# Side-chain swaps in a minibinder against a Bifidobacterium acyltransferase

The target was an acyltransferase from Bifidobacterium pseudolongum, or possibly one domain of it. The site was a surface of neighbouring strands and loops, flanked by a short helix.

Target sequence: MKSINSFRNLRSRSIVRKIWPNLTASTTVRLPINVRGWKYITVGNDCYFGPGCRIEAWDSYGTESFSPTIMFGARTRVAGNLHIGAINSVVIGEDVLIGRDVFITDHAHGNSSIEQQTIAPNDRPLFSKGAVYVGDKVWICERAIILPGVHIGSGSIIGAGAVVTHDVPAGCVVGGNPARIVKHIVPPEQ

Starting binder, a 65-residue minibinder: MSKWAKKMYKKLKKLYKEAKKKGNEQAAHIAKKAMEMVKVVKDNKEEKAAIRLMKRMIKKLLAGS

In silico complex, binder last:
Amino acid sequence: MKSINSFRNLRSRSIVRKIWPNLTASTTVRLPINVRGWKYITVGNDCYFGPGCRIEAWDSYGTESFSPTIMFGARTRVAGNLHIGAINSVVIGEDVLIGRDVFITDHAHGNSSIEQQTIAPNDRPLFSKGAVYVGDKVWICERAIILPGVHIGSGSIIGAGAVVTHDVPAGCVVGGNPARIVKHIVPPEQ
Amino acid sequence: MSKWAKKMYKKLKKLYKEAKKKGNEQAAHIAKKAMEMVKVVKDNKEEKAAIRLMKRMIKKLLAGS
Repeated sequence: MKSINSFRNLRSRSIVRKIWPNLTASTTVRLPINVRGWKYITVGNDCYFGPGCRIEAWDSYGTESFSPTIMFGARTRVAGNLHIGAINSVVIGEDVLIGRDVFITDHAHGNSSIEQQTIAPNDRPLFSKGAVYVGDKVWICERAIILPGVHIGSGSIIGAGAVVTHDVPAGCVVGGNPARIVKHIVPPEQ
Repeated sequence: MSKWAKKMYKKLKKLYKEAKKKGNEQAAHIAKKAMEMVKVVKDNKEEKAAIRLMKRMIKKLLAGS
């Protein structure tokens, strides 16, 4: 006789497979979850997604078309309520830990051009300043925000509530808004 | 393109062709995207690492098909 937890796990897996058919069998997802563009989202083995995640790969918006990709490397764990969106590329490495309520995006409504100043923000076309890369073994703490074009080097720690607007070297701790290097853990050289 | 980028592009194109031959649409999409990224890559360690991860994932997907 299966336990109550076993029944919940089997039911959750059935629901998740309908929403996210190409998810690796070894990955656990806690409901609720919103997945848009599952065909463009690749997850390595043994990942974990806590409840409340919103994972969105946009191949279109209004009259615009995109070729997005979102990637999670193996054994990456998300505590919950991740909001991640891509029109270009968001690549998350292996063995990454993502705290609750993190926001990761490679795009925004419009840009800072003078021509767009006369257009309501919600009506502006989506624009990606650049892809986002998160290296292996990075720890993104609770409520951090990772903005477009940011590259985070392996082994770094993004402090709770940090707003990362620029690249973070490998083996660093950053914090604040905008985020600044607080500490060098390990030299970036091999 | 740099020497590294030319070499990586060739590897990715071979994987793309293999993915298409096997009908692995997910692997083909990743390969095509990685090839695009290689064309604009600079000497940036994080960008190169991301492309290497994408290549590893393509290989894993193809090994499973």

All structures and outcomes here were computed rather than measured, and real binding may differ.

At the start, the binder's second helix placed Q26 and I30 against target T42, while its H29 and K33 hydrogen-bonded to the target backbone. Its third helix ran from target H151 and Y133 across V91 and M71 to G44, with binder R56 forming a salt bridge to target E94. Each trial applied its swaps to the best design so far and was compared with that design.

## 1. I30L and L61Y

With I30L and L61Y, the binder was predicted to bind about as tightly as before. On the second helix, leucine kept I30's contact with target M71 but left T42. On the third, L61 had only grazed target T42, whereas tyrosine lay against it and formed a hydrogen bond. Binder Q26 lost its own bond to that threonine, so gain and loss may have cancelled. Neither swap was kept.

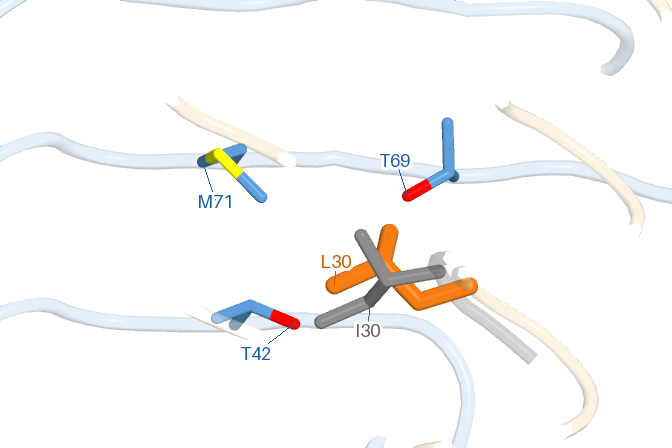
I30L near target T42, T69 and M71, with the old side chain in gray, the new one in orange and target residues in blue. Here and below, any dashes link polar atoms that lie close in one sampled model; some don't hold up in repeat predictions, and the text doesn't count them.

## 2. I30V and L53T

The pair I30V and L53T was predicted to bind more tightly. The shorter valine withdrew from target M71 and only brushed T42, which binder M57 now touched. On the third helix, L53 had covered target M71, G93 and E94; threonine instead met V91 and hydrogen-bonded to Y133. That bond may have helped, though neither swap was tested alone. Both entered the best design so far.

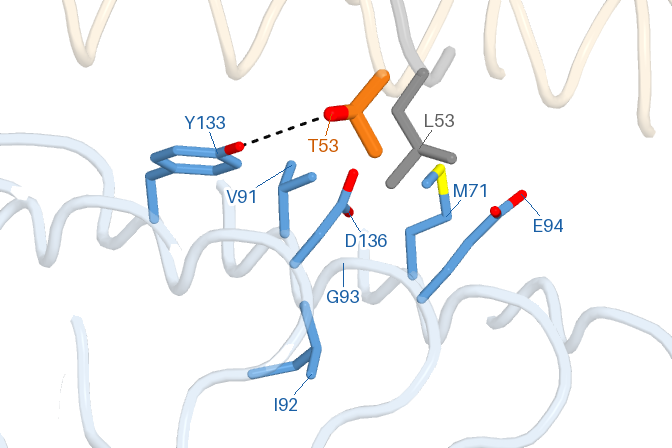
L53T among target M71, V91, G93, E94 and Y133.

## 3. A50F and T53L

Combining A50F with T53L gave a binder predicted to bind much more weakly. Phenylalanine touched target Y133, as alanine had, while leucine gave up threonine's contacts with V91 and Y133 for G93. Binder E46 came away from target H151 and G153, and E47 exchanged packing against H151 for a hydrogen bond. Enlarging two side chains a turn apart may have displaced the third helix. Both were discarded.

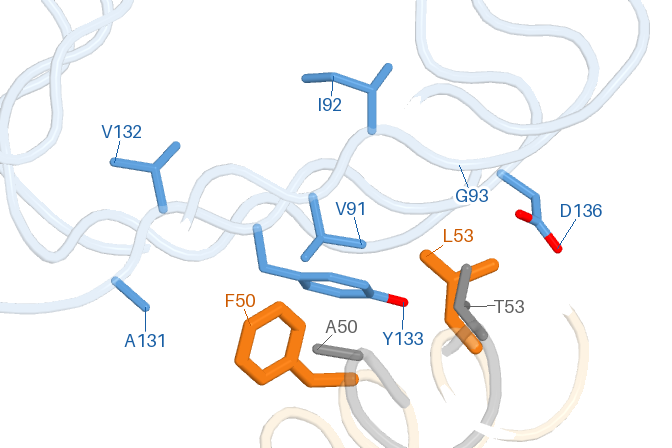
T53L and A50F beside target V91, G93 and Y133.

## 4. M37L and R56K

M37L and R56K left predicted binding essentially unchanged. On the second helix, M37 had scarcely reached target S89, while leucine settled against S89 and Y133. Lysine preserved the positive charge at binder position 56 but paired with target E94, whereas arginine in this design had paired with D136. One salt bridge thus replaced another, and the swaps were not retained.

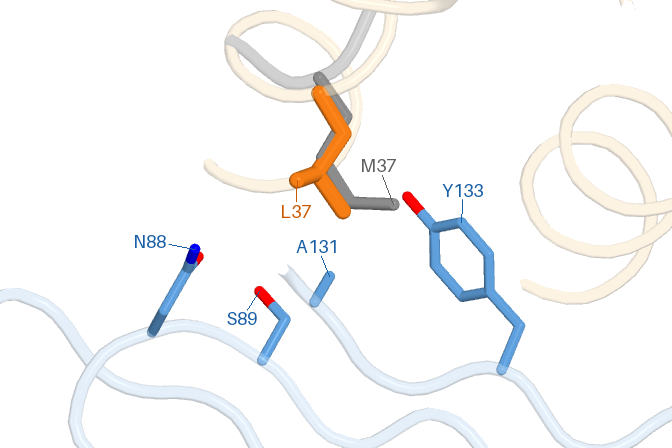
M37L with target N88, S89 and Y133.

## 5. A50F and M54H

When A50F was paired with M54H, the design was predicted to bind neither more tightly nor more weakly. Phenylalanine extended alanine's contact with target Y133 to V91 and H151, and histidine added M71 to methionine's contact with V91. Against this, binder E46 and E47 stopped packing against target H151, although E47 hydrogen-bonded to it. A ring could apparently fit at position 50 in this setting, but the pair was dropped.

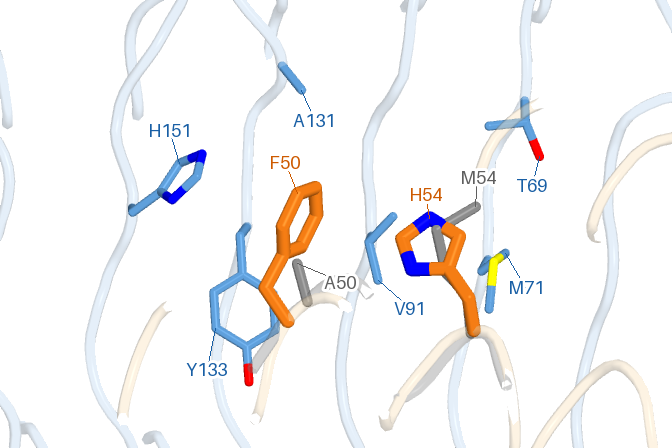
A50F and M54H facing target M71, V91, Y133 and H151.

## 6. M54H and K60M

A binder carrying M54H and K60M was predicted to bind more tightly. Histidine again spanned target M71 and V91. Near the end of the third helix, K60 had formed a salt bridge with target E94; methionine instead lay against T24 and G44. Glycine leaves the backbone exposed, which may suit a long, flexible, nonpolar partner. Elsewhere, binder Q26 gained a hydrogen bond to target N22, while binder K33 lost one to N88. The credit could not be divided, and both swaps were carried forward.

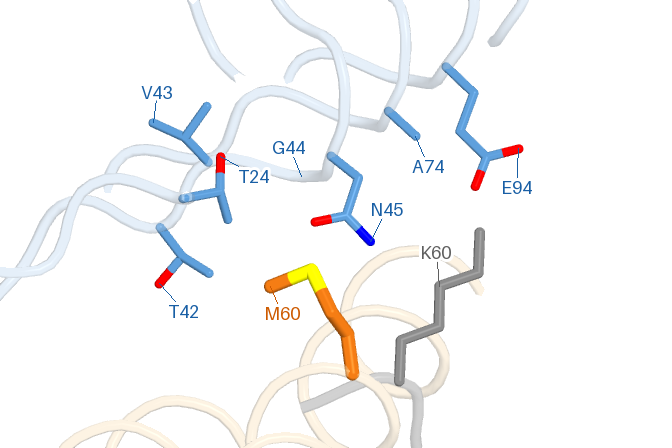
K60M near target T24, G44 and E94.

## 7. T53I and L61E

After T53I and L61E, predicted binding was much weaker. Binder T53 had rested against target V91, and L61 against T42, but the variant could not be placed reliably, leaving its contacts unknown. A bulkier branched side chain at 53 or a charge at 61 could have been responsible. The best design so far stood.

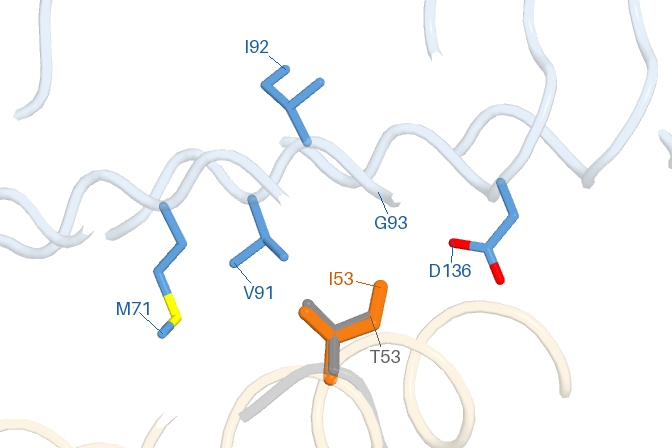
T53I with target M71, V91 and G93.

## 8. H29Q and L61S

The H29Q and L61S variant was predicted to bind far more weakly and was set aside. Binder H29 had lain against target Y40 while hydrogen-bonding to the backbone of P68. Glutamine can donate such a bond but lacks the ring, and serine offers little of the surface that L61 had presented to target T42. No dependable binding arrangement emerged, so these explanations remained tentative.

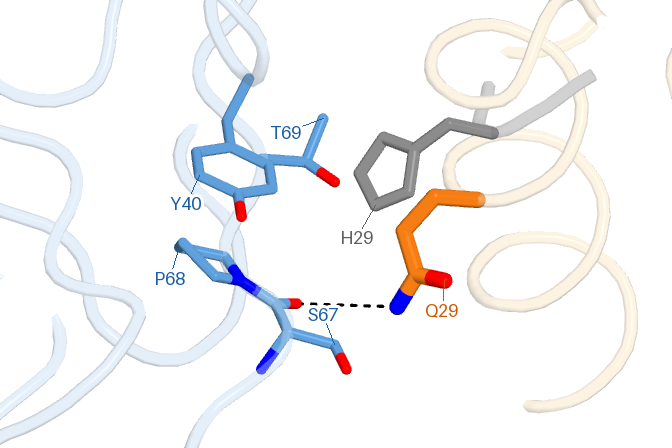
H29Q beside target Y40, S67 and P68.

## 9. H29I and M60H

For H29I with M60H, the prediction was much weaker binding. Isoleucine still touched target Y40 but had no side-chain donor for the P68 backbone. Histidine at 60 only skimmed target T24, G44 and their neighbours, where methionine had sat closely. Binder M37 and E47 also left target Y133. The interface appeared to loosen at both ends, and neither swap was adopted.

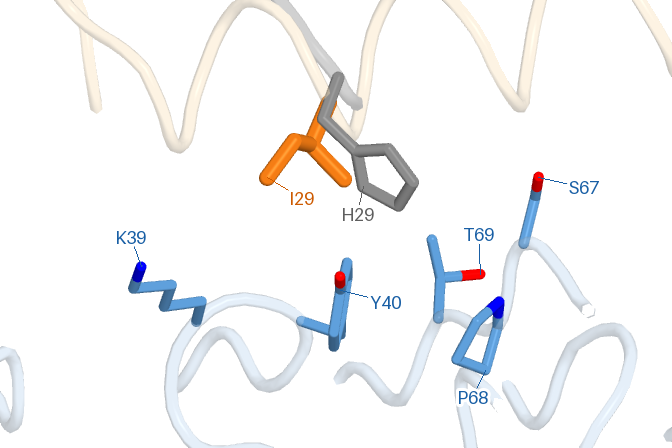
H29I near target K39, Y40 and P68.

## 10. E47L and M60V

Introducing E47L and M60V produced a design predicted to bind much more weakly. Early in the third helix, E47 had contacted target Y133 and H151, whereas leucine retained only H151. Valine, probably too short to replace methionine against target T24 and G44, found no lasting partner. The swaps were rejected.

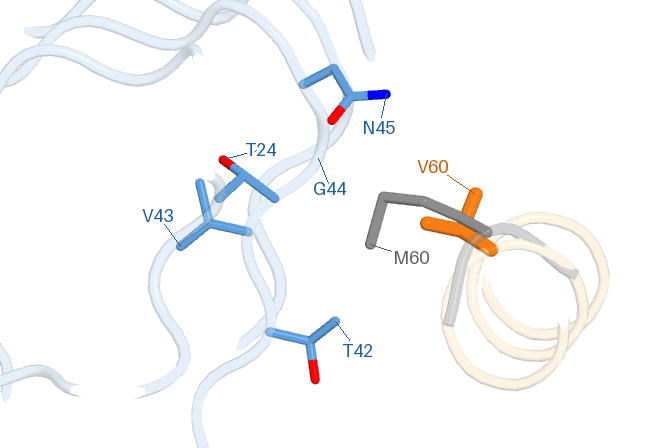
M60V opposite target T24, T42 and G44.

## 11. E47F and M57Q

E47F together with M57Q weakened predicted binding sharply, and no trustworthy complex was obtained. Binder M57 had covered target T42, V43, G44 and M71, a largely nonpolar patch where glutamine's amide might have lacked partners. The bulky ring replacing E47 beside target Y133 and H151 was an equally possible cause. Neither was kept.

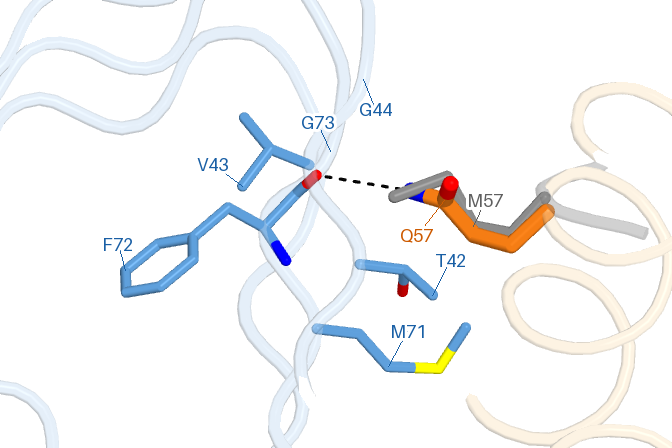
M57Q among target T42, V43, G44 and M71.

## 12. H29Q and K33Y

With H29Q and K33Y, the binder was predicted to bind far more weakly. Binder K33 had lain along target T69 and hydrogen-bonded to the backbones of S67 and N88, which a rigid tyrosine would be unlikely to reproduce. H29's ring beside target Y40 was removed too. The variant's position was too uncertain to reveal new contacts, and it was not pursued.

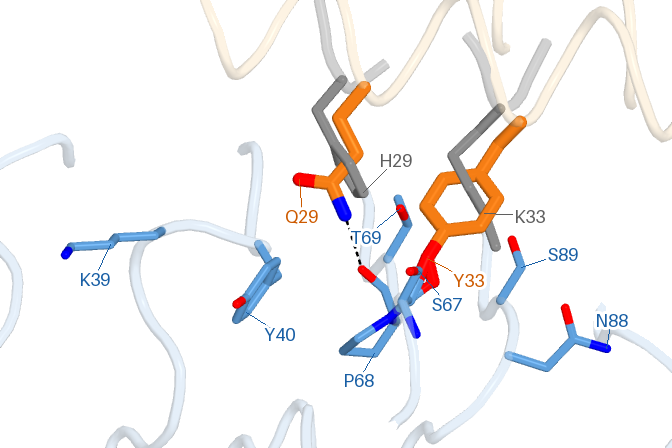
K33Y and H29Q with target Y40, S67, P68, T69 and N88.

## 13. E47F and R56H

Much weaker binding was predicted for E47F and R56H. Phenylalanine lost glutamate's contact with target H151 and hardly met Y133. In the best design so far, R56 formed salt bridges with target E94 and D136; histidine, shorter and mostly uncharged, made no persistent contact. Either loss could have mattered, and both swaps were dropped.

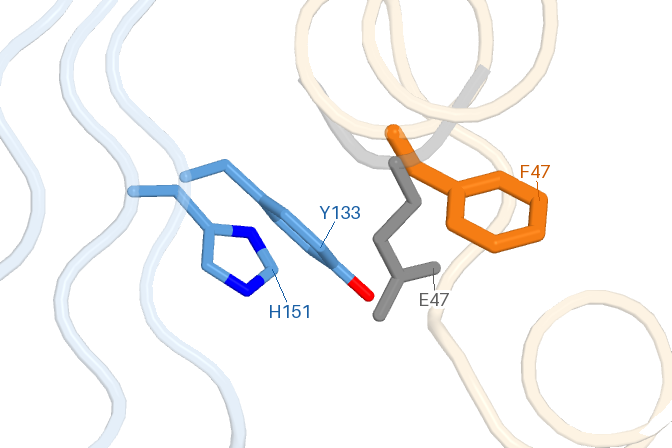
E47F beside target Y133 and H151.

## 14. H29I and K45R

The combination of H29I and K45R was predicted to bind more weakly. Isoleucine again kept target Y40 but forfeited the bond to P68. Arginine, despite its charge, did not maintain binder K45's salt bridge to target E189, and binder R56 lost target D136. A new salt bridge between binder E25 and target K39 apparently did not compensate, so the best design so far remained.

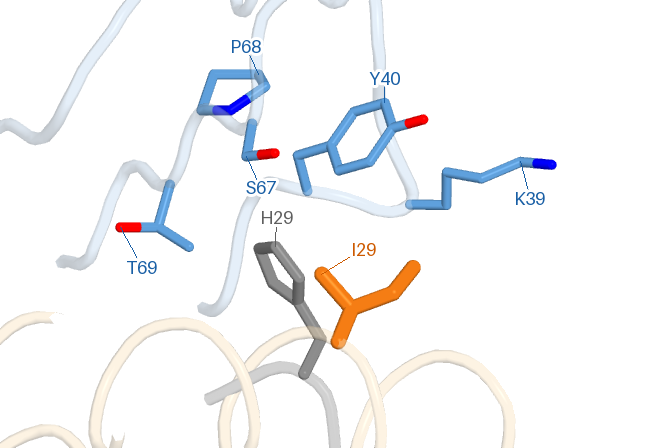
H29I with target K39, Y40, S67 and P68.

## 15. M37Q and A50D

Swapping in M37Q and A50D led to far weaker predicted binding, with no reliable placement on the target. Binder M37 and A50 had both touched target Y133 from their separate helices. Polar replacements, especially a charged aspartate, may have been costly to bury against that ring. Neither was carried forward.

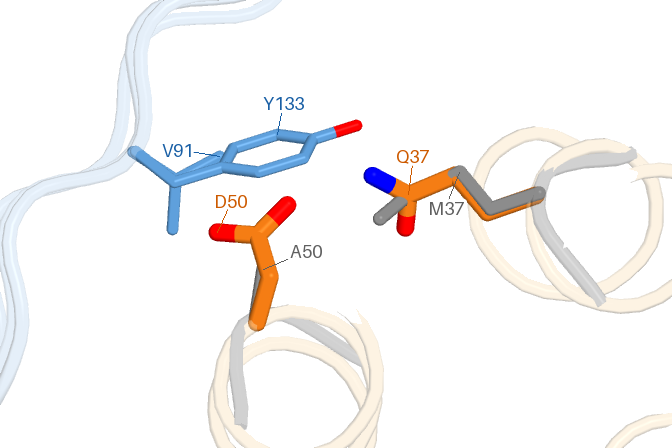
A50D and M37Q near target V91 and Y133, with the variant laid onto the earlier design's pose.

## 16. T53L and R56K

The design with T53L and R56K was predicted to bind more tightly, and both swaps were kept. Leucine left threonine's partner, target V91, and reached M71, G73 and E94. Lysine held the salt bridge to target E94 but gave up D136. T53L had accompanied a large loss in trial 3, and R56K no change in trial 4, so their effects probably depended on neighbouring binder residues, which now included H54 and M60.

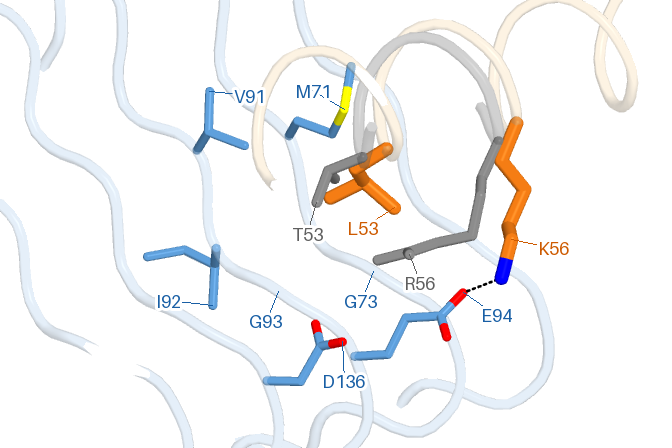
T53L and R56K among target M71, G73, V91, E94 and D136.

## The final design and what the target wants

The design from trial 16 was the best overall. It was predicted to bind much more tightly than the start, with a confidently modelled interface. It carried I30V, M54H, R56K and K60M, position 53 having returned to leucine.

Final sequence: MSKWAKKMYKKLKKLYKEAKKKGNEQAAHVAKKAMEMVKVVKDNKEEKAAIRLHKKMIKMLLAGS

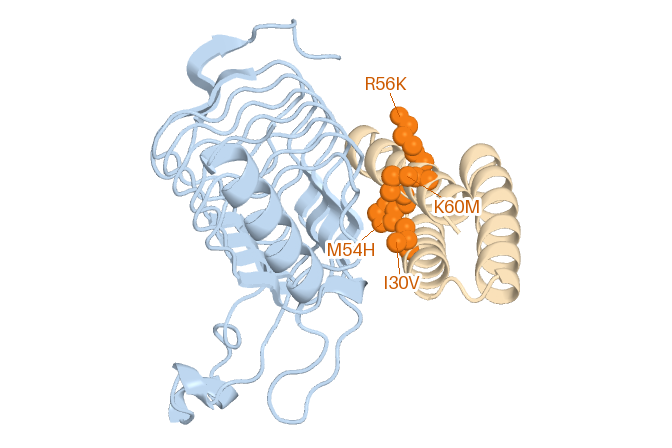
The whole final complex, with the target in pale blue, the binder in pale orange and side chains that differ from the start as orange spheres.

Because swaps came in pairs, preferences at single positions remained inferences. On the binder's second helix, the predictions favored hydrogen-bond donors: Q26 for target N22, I41 and T42, H29 for the P68 backbone beside Y40, and K33 for the S67 and N88 backbones. Valine sufficed at binder position 30.

On the third helix, they favored close packing by L53, H54 and M57 around target M71, and a long, flexible M60 over target T24 and G44. Binder position 56 suited lysine or arginine, which could reach target E94. Target Y133 was best served by nonpolar residues at binder positions 37 and 50, with glutamates at 46 and 47 alongside target H151.

The predictions argued against replacing binder H29 or K33, putting leucine or phenylalanine at 47, removing the charge at 56, or using valine or histidine at 60. Variants with glutamine at 37 or 57, aspartate at 50, isoleucine at 53, or glutamate or serine at 61 also fared poorly, as did phenylalanine at 50 combined with leucine at 53.